Designing a minibinder for MraZ

The target is MraZ, a transcriptional regulator from a Bacillota bacterium. Its binding site spans helices bearing aromatic, aliphatic and charged side chains, along with nearby loops and strands.

Target sequence: MFIGSYTHAIDDKQRLKLPSTFRQKISADTVVLAKGDGEARHITLYPWETWQEYVAPIRKKALHDYKYRQYMRVKFSSAAEVKIDSQGRVLLPKSLLDFSGINKDVEIIGVGDYVELWAPECFGKEVEEVEELSGQFLDYMARRESD

Starting 94-residue binder: DKREKLIEAAADFFEYVFKDKIDDDDLDKLVSALKKALRKYADLDEDDFIDATLDLFRRVALNADGDLFGFFLSNKSEFRKLFRVFYRDIKKLQ

All structures and binding effects here are computed, not measured. Each candidate is built on and compared with the template, the best design so far, and its swaps are kept only if it does better.

1. Problem: Binder Leu62 touches target Pro57, Ile58, Lys61 and Tyr68. With tyrosine in place of Leu62, is the prediction gain, loss or wash? Solution: A large loss. The candidate cannot be placed reliably on the target, perhaps because the ring is too bulky for this niche.

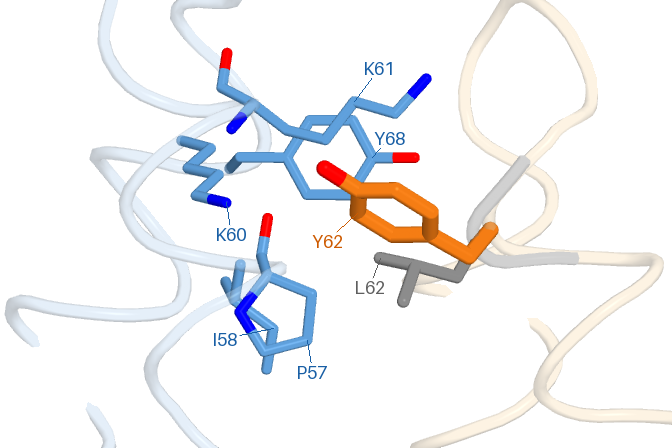
Tyrosine (orange) in place of Leu62 (gray), overlaid on the template's pose, with target Pro57, Ile58, Lys61 and Tyr68 (blue). The close-ups each come from a single predicted structure, whose polar contacts are dashed; the text goes by what most predictions agree on, which may be fewer bonds.

2. Problem: Binder Ala9 touches target Phe137 and Met141, binder Asp65 makes a backbone hydrogen bond to target Tyr68, and binder Asp67 pairs with target Lys67. Is predicted binding lost with histidine in place of Ala9 and Asp67, and tyrosine in place of Asp65? Solution: Yes, severely. No dependable complex emerges. Crowding or a forfeited salt bridge could contribute, but the swaps cannot be separated.

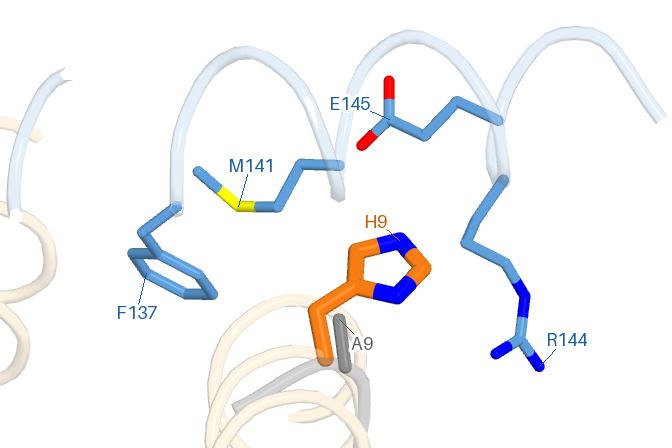
Histidine in place of Ala9, with target Phe137 and Met141.

3. Problem: Binder Phe86, in helix 4, rests against target Phe137. Does methionine in place of Phe86 raise or lower predicted affinity? Solution: It lowers it. Methionine still meets Phe137, while neighboring contacts rearrange. Ring against ring may be the better fit.

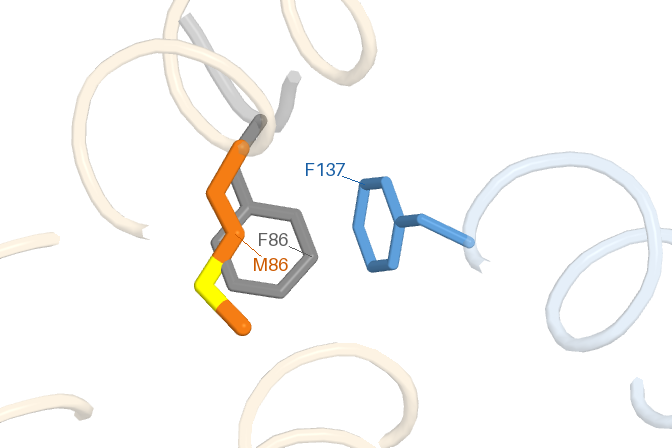
Methionine in place of Phe86, with target Phe137.

4. Problem: Binder Gly70, in helix 4, has no lasting target contact. Quick check on leucine in place of Gly70: gain, loss or wash? Solution: A large predicted gain, making this the template. Leucine nestles against target Lys67, Tyr68 and Tyr71, and its backbone hydrogen-bonds to Tyr68. It probably fills vacant space and may also steady the helix.

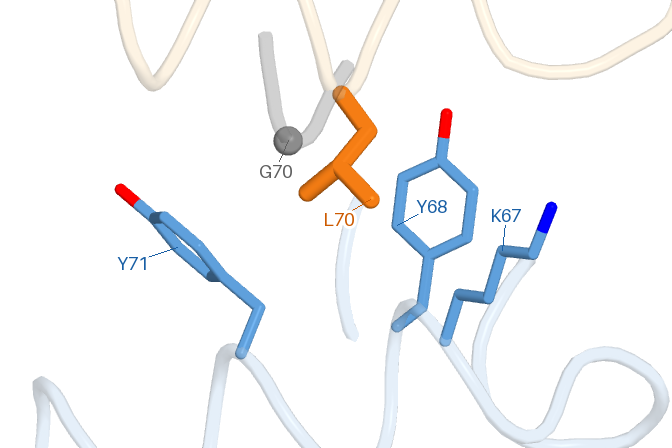
Leucine in place of Gly70, with target Lys67, Tyr68 and Tyr71.

5. Problem: Binder Phe69 lies against target Pro57, Lys61 and Tyr68. Is binding lost with glutamate in place of Phe69? Solution: Yes, predicted binding declines. Glutamate forms a salt bridge with Lys61 and a hydrogen bond with Tyr68 but leaves Pro57. These polar links apparently cannot replace the ring's packing.

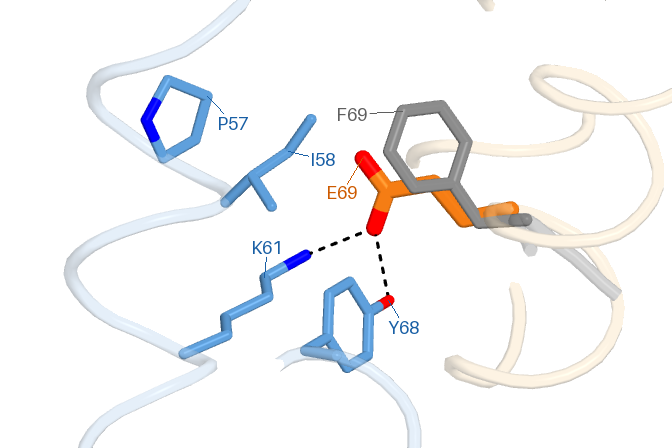
Glutamate in place of Phe69, with target Pro57, Lys61 and Tyr68.

6. Problem: Binder Phe13, in helix 1, contacts target Leu133, Gln136, Phe137 and Tyr140. Does the candidate with leucine in place of Phe13 gain or lose affinity? Solution: It loses much of its predicted affinity, and its placement becomes uncertain. Hydrophobicity alone seems insufficient without the broad ring.

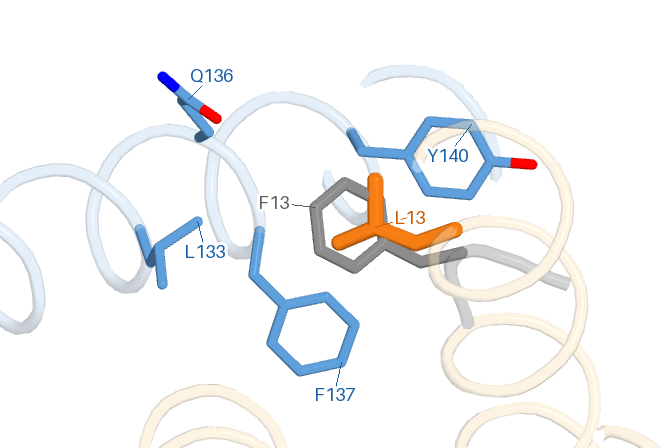
Leucine in place of Phe13, with target Leu133, Gln136, Phe137 and Tyr140.

7. Problem: Binder Lys5 lacks a steady partner, Phe13 occupies the patch just described, and Asp89 meets target Ser134, Phe137 and Leu138. Take histidine in place of Lys5, aspartate in place of Phe13 and glutamine in place of Asp89: gain, loss or wash? Solution: A large predicted loss, with no convincing complex. Burying charge at position 13 is a plausible cause, though untested alone.

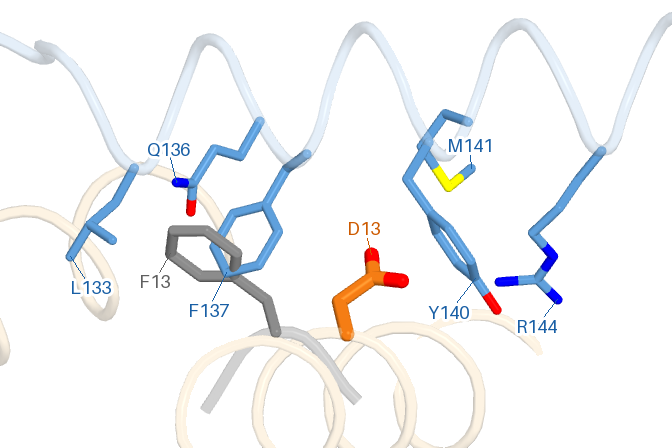
Aspartate in place of Phe13, with target Leu133, Phe137 and Tyr140.

8. Problem: Binder Ala9, in helix 1, touches target Met141. Is binding lost with leucine in place of Ala9? Solution: No, predicted binding is preserved, and the template stands. Leucine also reaches target Arg144, apparently to little benefit.

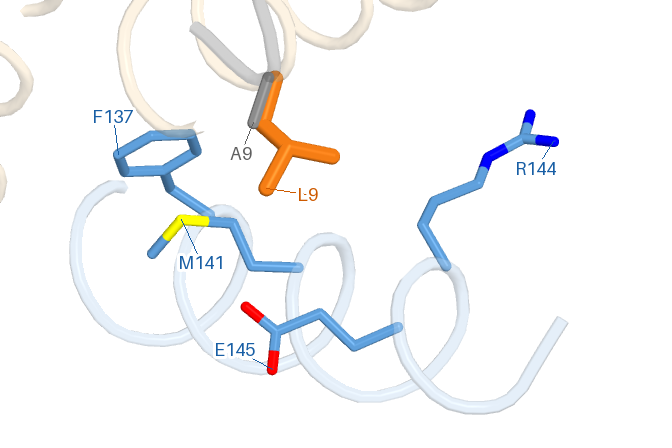
Leucine in place of Ala9, with target Met141 and Arg144.

9. Problem: Binder Lys81 touches target Val130 and forms salt bridges with target Glu126 and Glu129. Does histidine in place of Lys81 add or cost affinity? Solution: It costs predicted affinity. Histidine keeps Val130 and hydrogen-bonds to Glu126, but both bridges vanish. This acidic patch likely prefers a full positive charge.

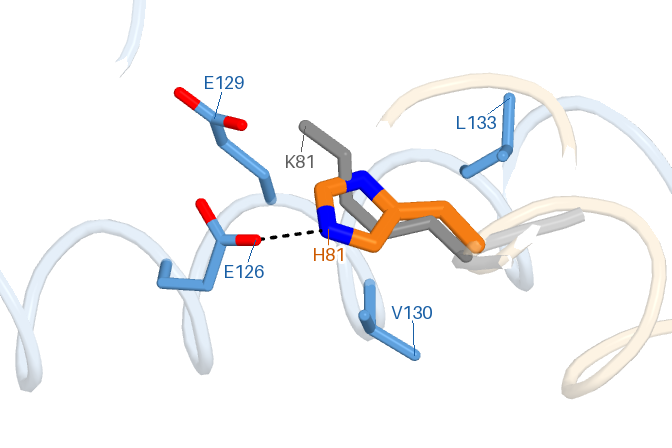
Histidine in place of Lys81, with target Glu126, Glu129 and Val130.

10. Problem: Binder Tyr16 touches target Tyr140, Ala64 grazes target Lys61, and Leu73 meets target Ile58 and Tyr71. Consider arginine in place of Tyr16, glycine in place of Ala64 and lysine in place of Leu73: gain, loss or wash? Solution: A predicted loss. Arginine keeps Tyr140, glycine brushes target Tyr68, and lysine trades Ile58 for polar links to target Asp37, Gly38 and Tyr54. Poorer hydrophobic packing or a looser loop could be responsible.

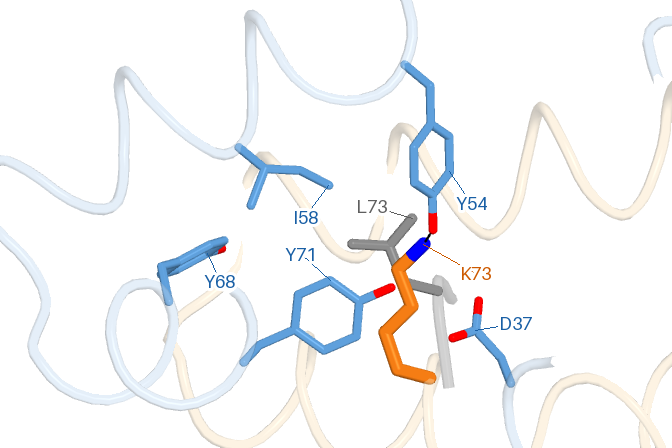
Lysine in place of Leu73, with target Asp37, Tyr54, Ile58 and Tyr71.

11. Problem: Binder Glu8 grazes target Arg144, Asp12 pairs with that arginine and touches target Tyr140, and Phe69 covers target Pro57, Lys61 and Tyr68. Is binding lost with tyrosine in place of Glu8 and Asp12, and aspartate in place of Phe69? Solution: Yes, predicted binding falls sharply. Binder Tyr8 finds no partner, Tyr12 keeps both neighbors without the salt bridge, and Asp69 retains only target Tyr68. The missing ring and bridge may both matter.

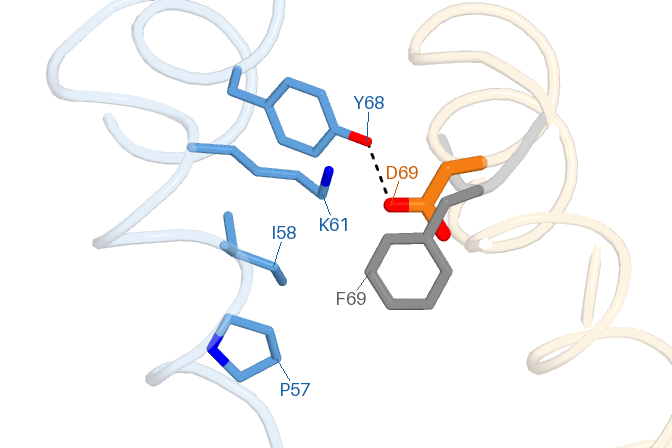
Aspartate in place of Phe69, with target Pro57, Lys61 and Tyr68.

12. Problem: Binder Ala9 touches target Met141. In helix 3, Asp48 grazes target Met1, and Asp51 skims target Met1, Val111 and Gly112. Does affinity rise or fall with leucine in place of Ala9, glutamate in place of Asp48 and phenylalanine in place of Asp51? Solution: Predicted affinity rises, and all three swaps enter the template. Leucine adds target Arg144, glutamate remains marginal, and phenylalanine settles against target Met1, Gly112 and Asp113. Leucine alone is neutral, so the ring's packing is a plausible explanation, although no candidate isolates it.

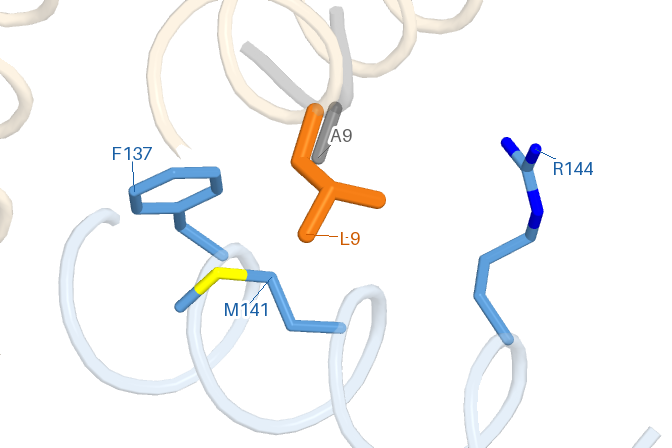
Leucine in place of Ala9, with target Phe137, Met141 and Arg144.

13. Problem: Binder Leu9 touches target Met141 and Arg144, Leu70 meets target Lys67, Tyr68 and Tyr71, and Phe86 meets target Phe137. Try phenylalanine in place of Leu9, lysine in place of Leu70 and leucine in place of Phe86: gain, loss or wash? Solution: A large predicted loss. Positions 9 and 86 keep their partners, but lysine only brushes target Gln70. Abandoning the tyrosines probably hurts, though the other swaps may contribute.

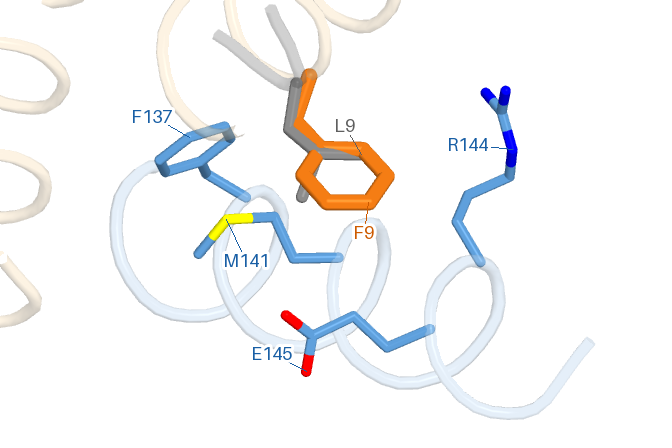
Phenylalanine in place of Leu9, with target Met141, Arg144 and Glu145.

14. Problem: Binder Leu68, in helix 4, makes no consistent target contact. Is binding lost with glutamate in place of Leu68? Solution: Yes, predicted binding drops steeply, leaving no reliable complex. Interface contacts do not explain this; the leucine may support the binder's own fold.

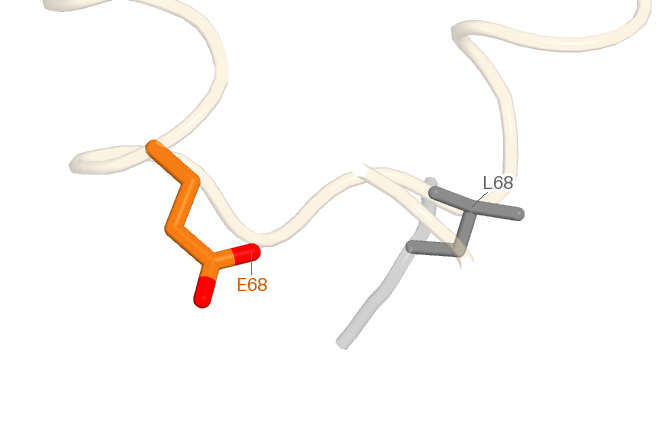
Glutamate in place of Leu68, overlaid on the template's pose, with no target residue close enough to draw.

15. Problem: Binder Val17 has no steady target partner, Ser74 grazes target Gly38, and Asp89 meets target Ser134, Phe137 and Leu138. Is affinity gained or lost with threonine in place of Val17, asparagine in place of Ser74 and glutamate in place of Asp89? Solution: Neither; predicted affinity is about the same. Threonine stays uninvolved, asparagine reaches target Tyr71, and glutamate keeps only Phe137. The effects may be small or may cancel.

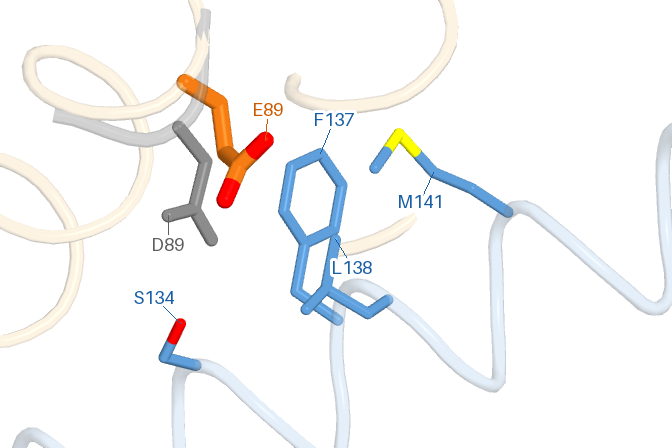
Glutamate in place of Asp89, with target Ser134, Phe137 and Leu138.

16. Problem: Binder Asp89 hydrogen-bonds to target Ser134 and touches target Phe137 and Leu138. What about glutamate in place of Asp89 alone: gain, loss or wash? Solution: A predicted wash. Glutamate holds only Phe137, while binder Leu6 gains target Phe137 and Met141. The hydrogen bond seems dispensable or compensated.

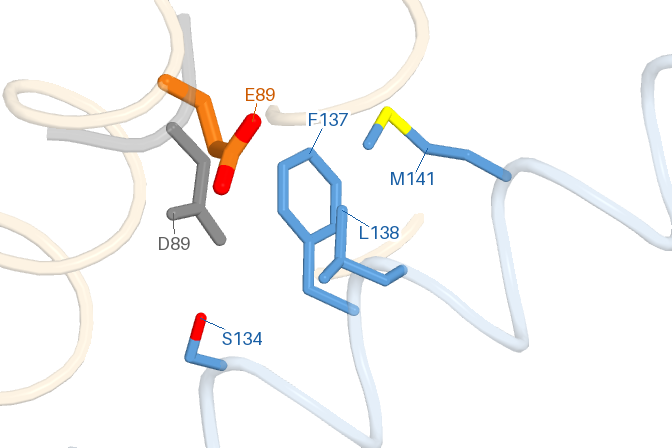
Glutamate in place of Asp89, with target Ser134, Phe137, Leu138 and Met141.

17. Problem: Binder Asp67 forms a salt bridge with target Lys67 but sits near the like charge of target Asp65. Is binding lost with asparagine in place of Asp67? Solution: No, predicted binding holds level. Asparagine only skims target Asp65, Lys67 and Tyr68. Losing attraction and repulsion together may balance out.

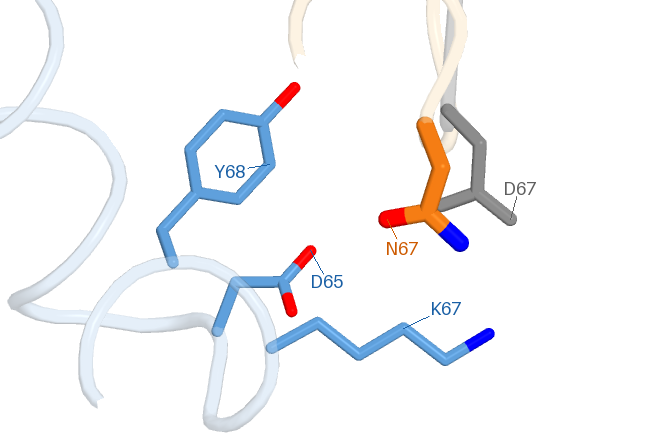
Asparagine in place of Asp67, with target Asp65, Lys67 and Tyr68.

18. Problem: Binder Leu6 grazes target Met141, Leu70 meets target Lys67, Tyr68 and Tyr71, and Leu82 touches target Leu133. Does affinity grow or shrink with methionine in place of Leu6, histidine in place of Leu70 and phenylalanine in place of Leu82? Solution: Predicted affinity shrinks. Methionine engages Met141 and phenylalanine keeps Leu133, but histidine holds no steady contact. Lost packing at position 70 is the likeliest cause, though not isolated.

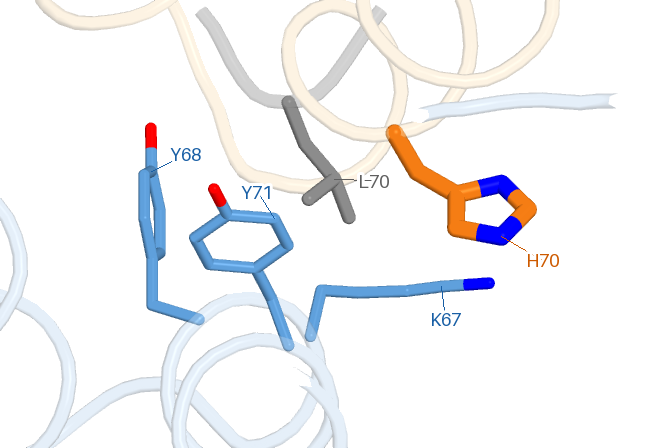
Histidine in place of Leu70, with target Lys67, Tyr68 and Tyr71.

The best design is candidate 12, predicted to bind far better than the start, with a confidently modelled interface. It carries leucine in place of Ala9 and Gly70, glutamate in place of Asp48 and phenylalanine in place of Asp51.

Final sequence: DKREKLIELAADFFEYVFKDKIDDDDLDKLVSALKKALRKYADLDEDEFIFATLDLFRRVALNADGDLFLFFLSNKSEFRKLFRVFYRDIKKLQ

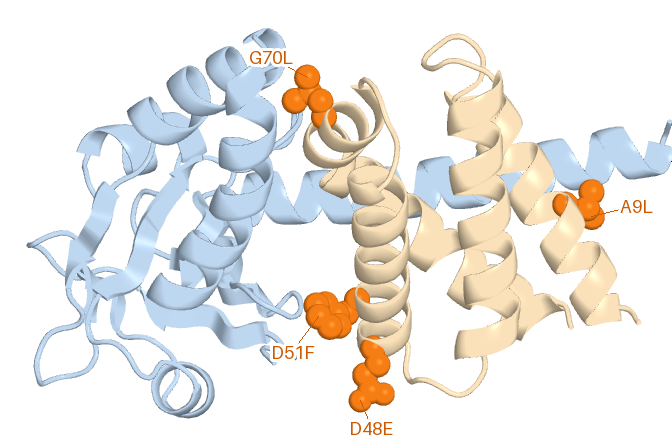
The final complex, with the target pale blue, the binder pale orange and side chains that differ from the start as orange spheres.

The predictions favor a binder that covers two hydrophobic patches. Around target Pro57, Ile58, Tyr68 and Tyr71, they favor leucine at binder positions 62, 70 and probably 73, and phenylalanine at 69. Around target Phe137 and Tyr140, they favor phenylalanine at binder positions 13 and 86. Lysine at binder position 81 suits target Glu126 and Glu129, and a ring at 51 may add useful packing against target Met1 and Gly112.

Modest changes at binder positions 9, 67 and 89 appear tolerated. The predictions argue against a bulky ring at 62, charge at 68 or 69, and removing the rings at 13 or 86. With less certainty, they also disfavor polar side chains at 70 or 73. Where a candidate trades hydrophobic packing for a new salt bridge, predicted binding suffers.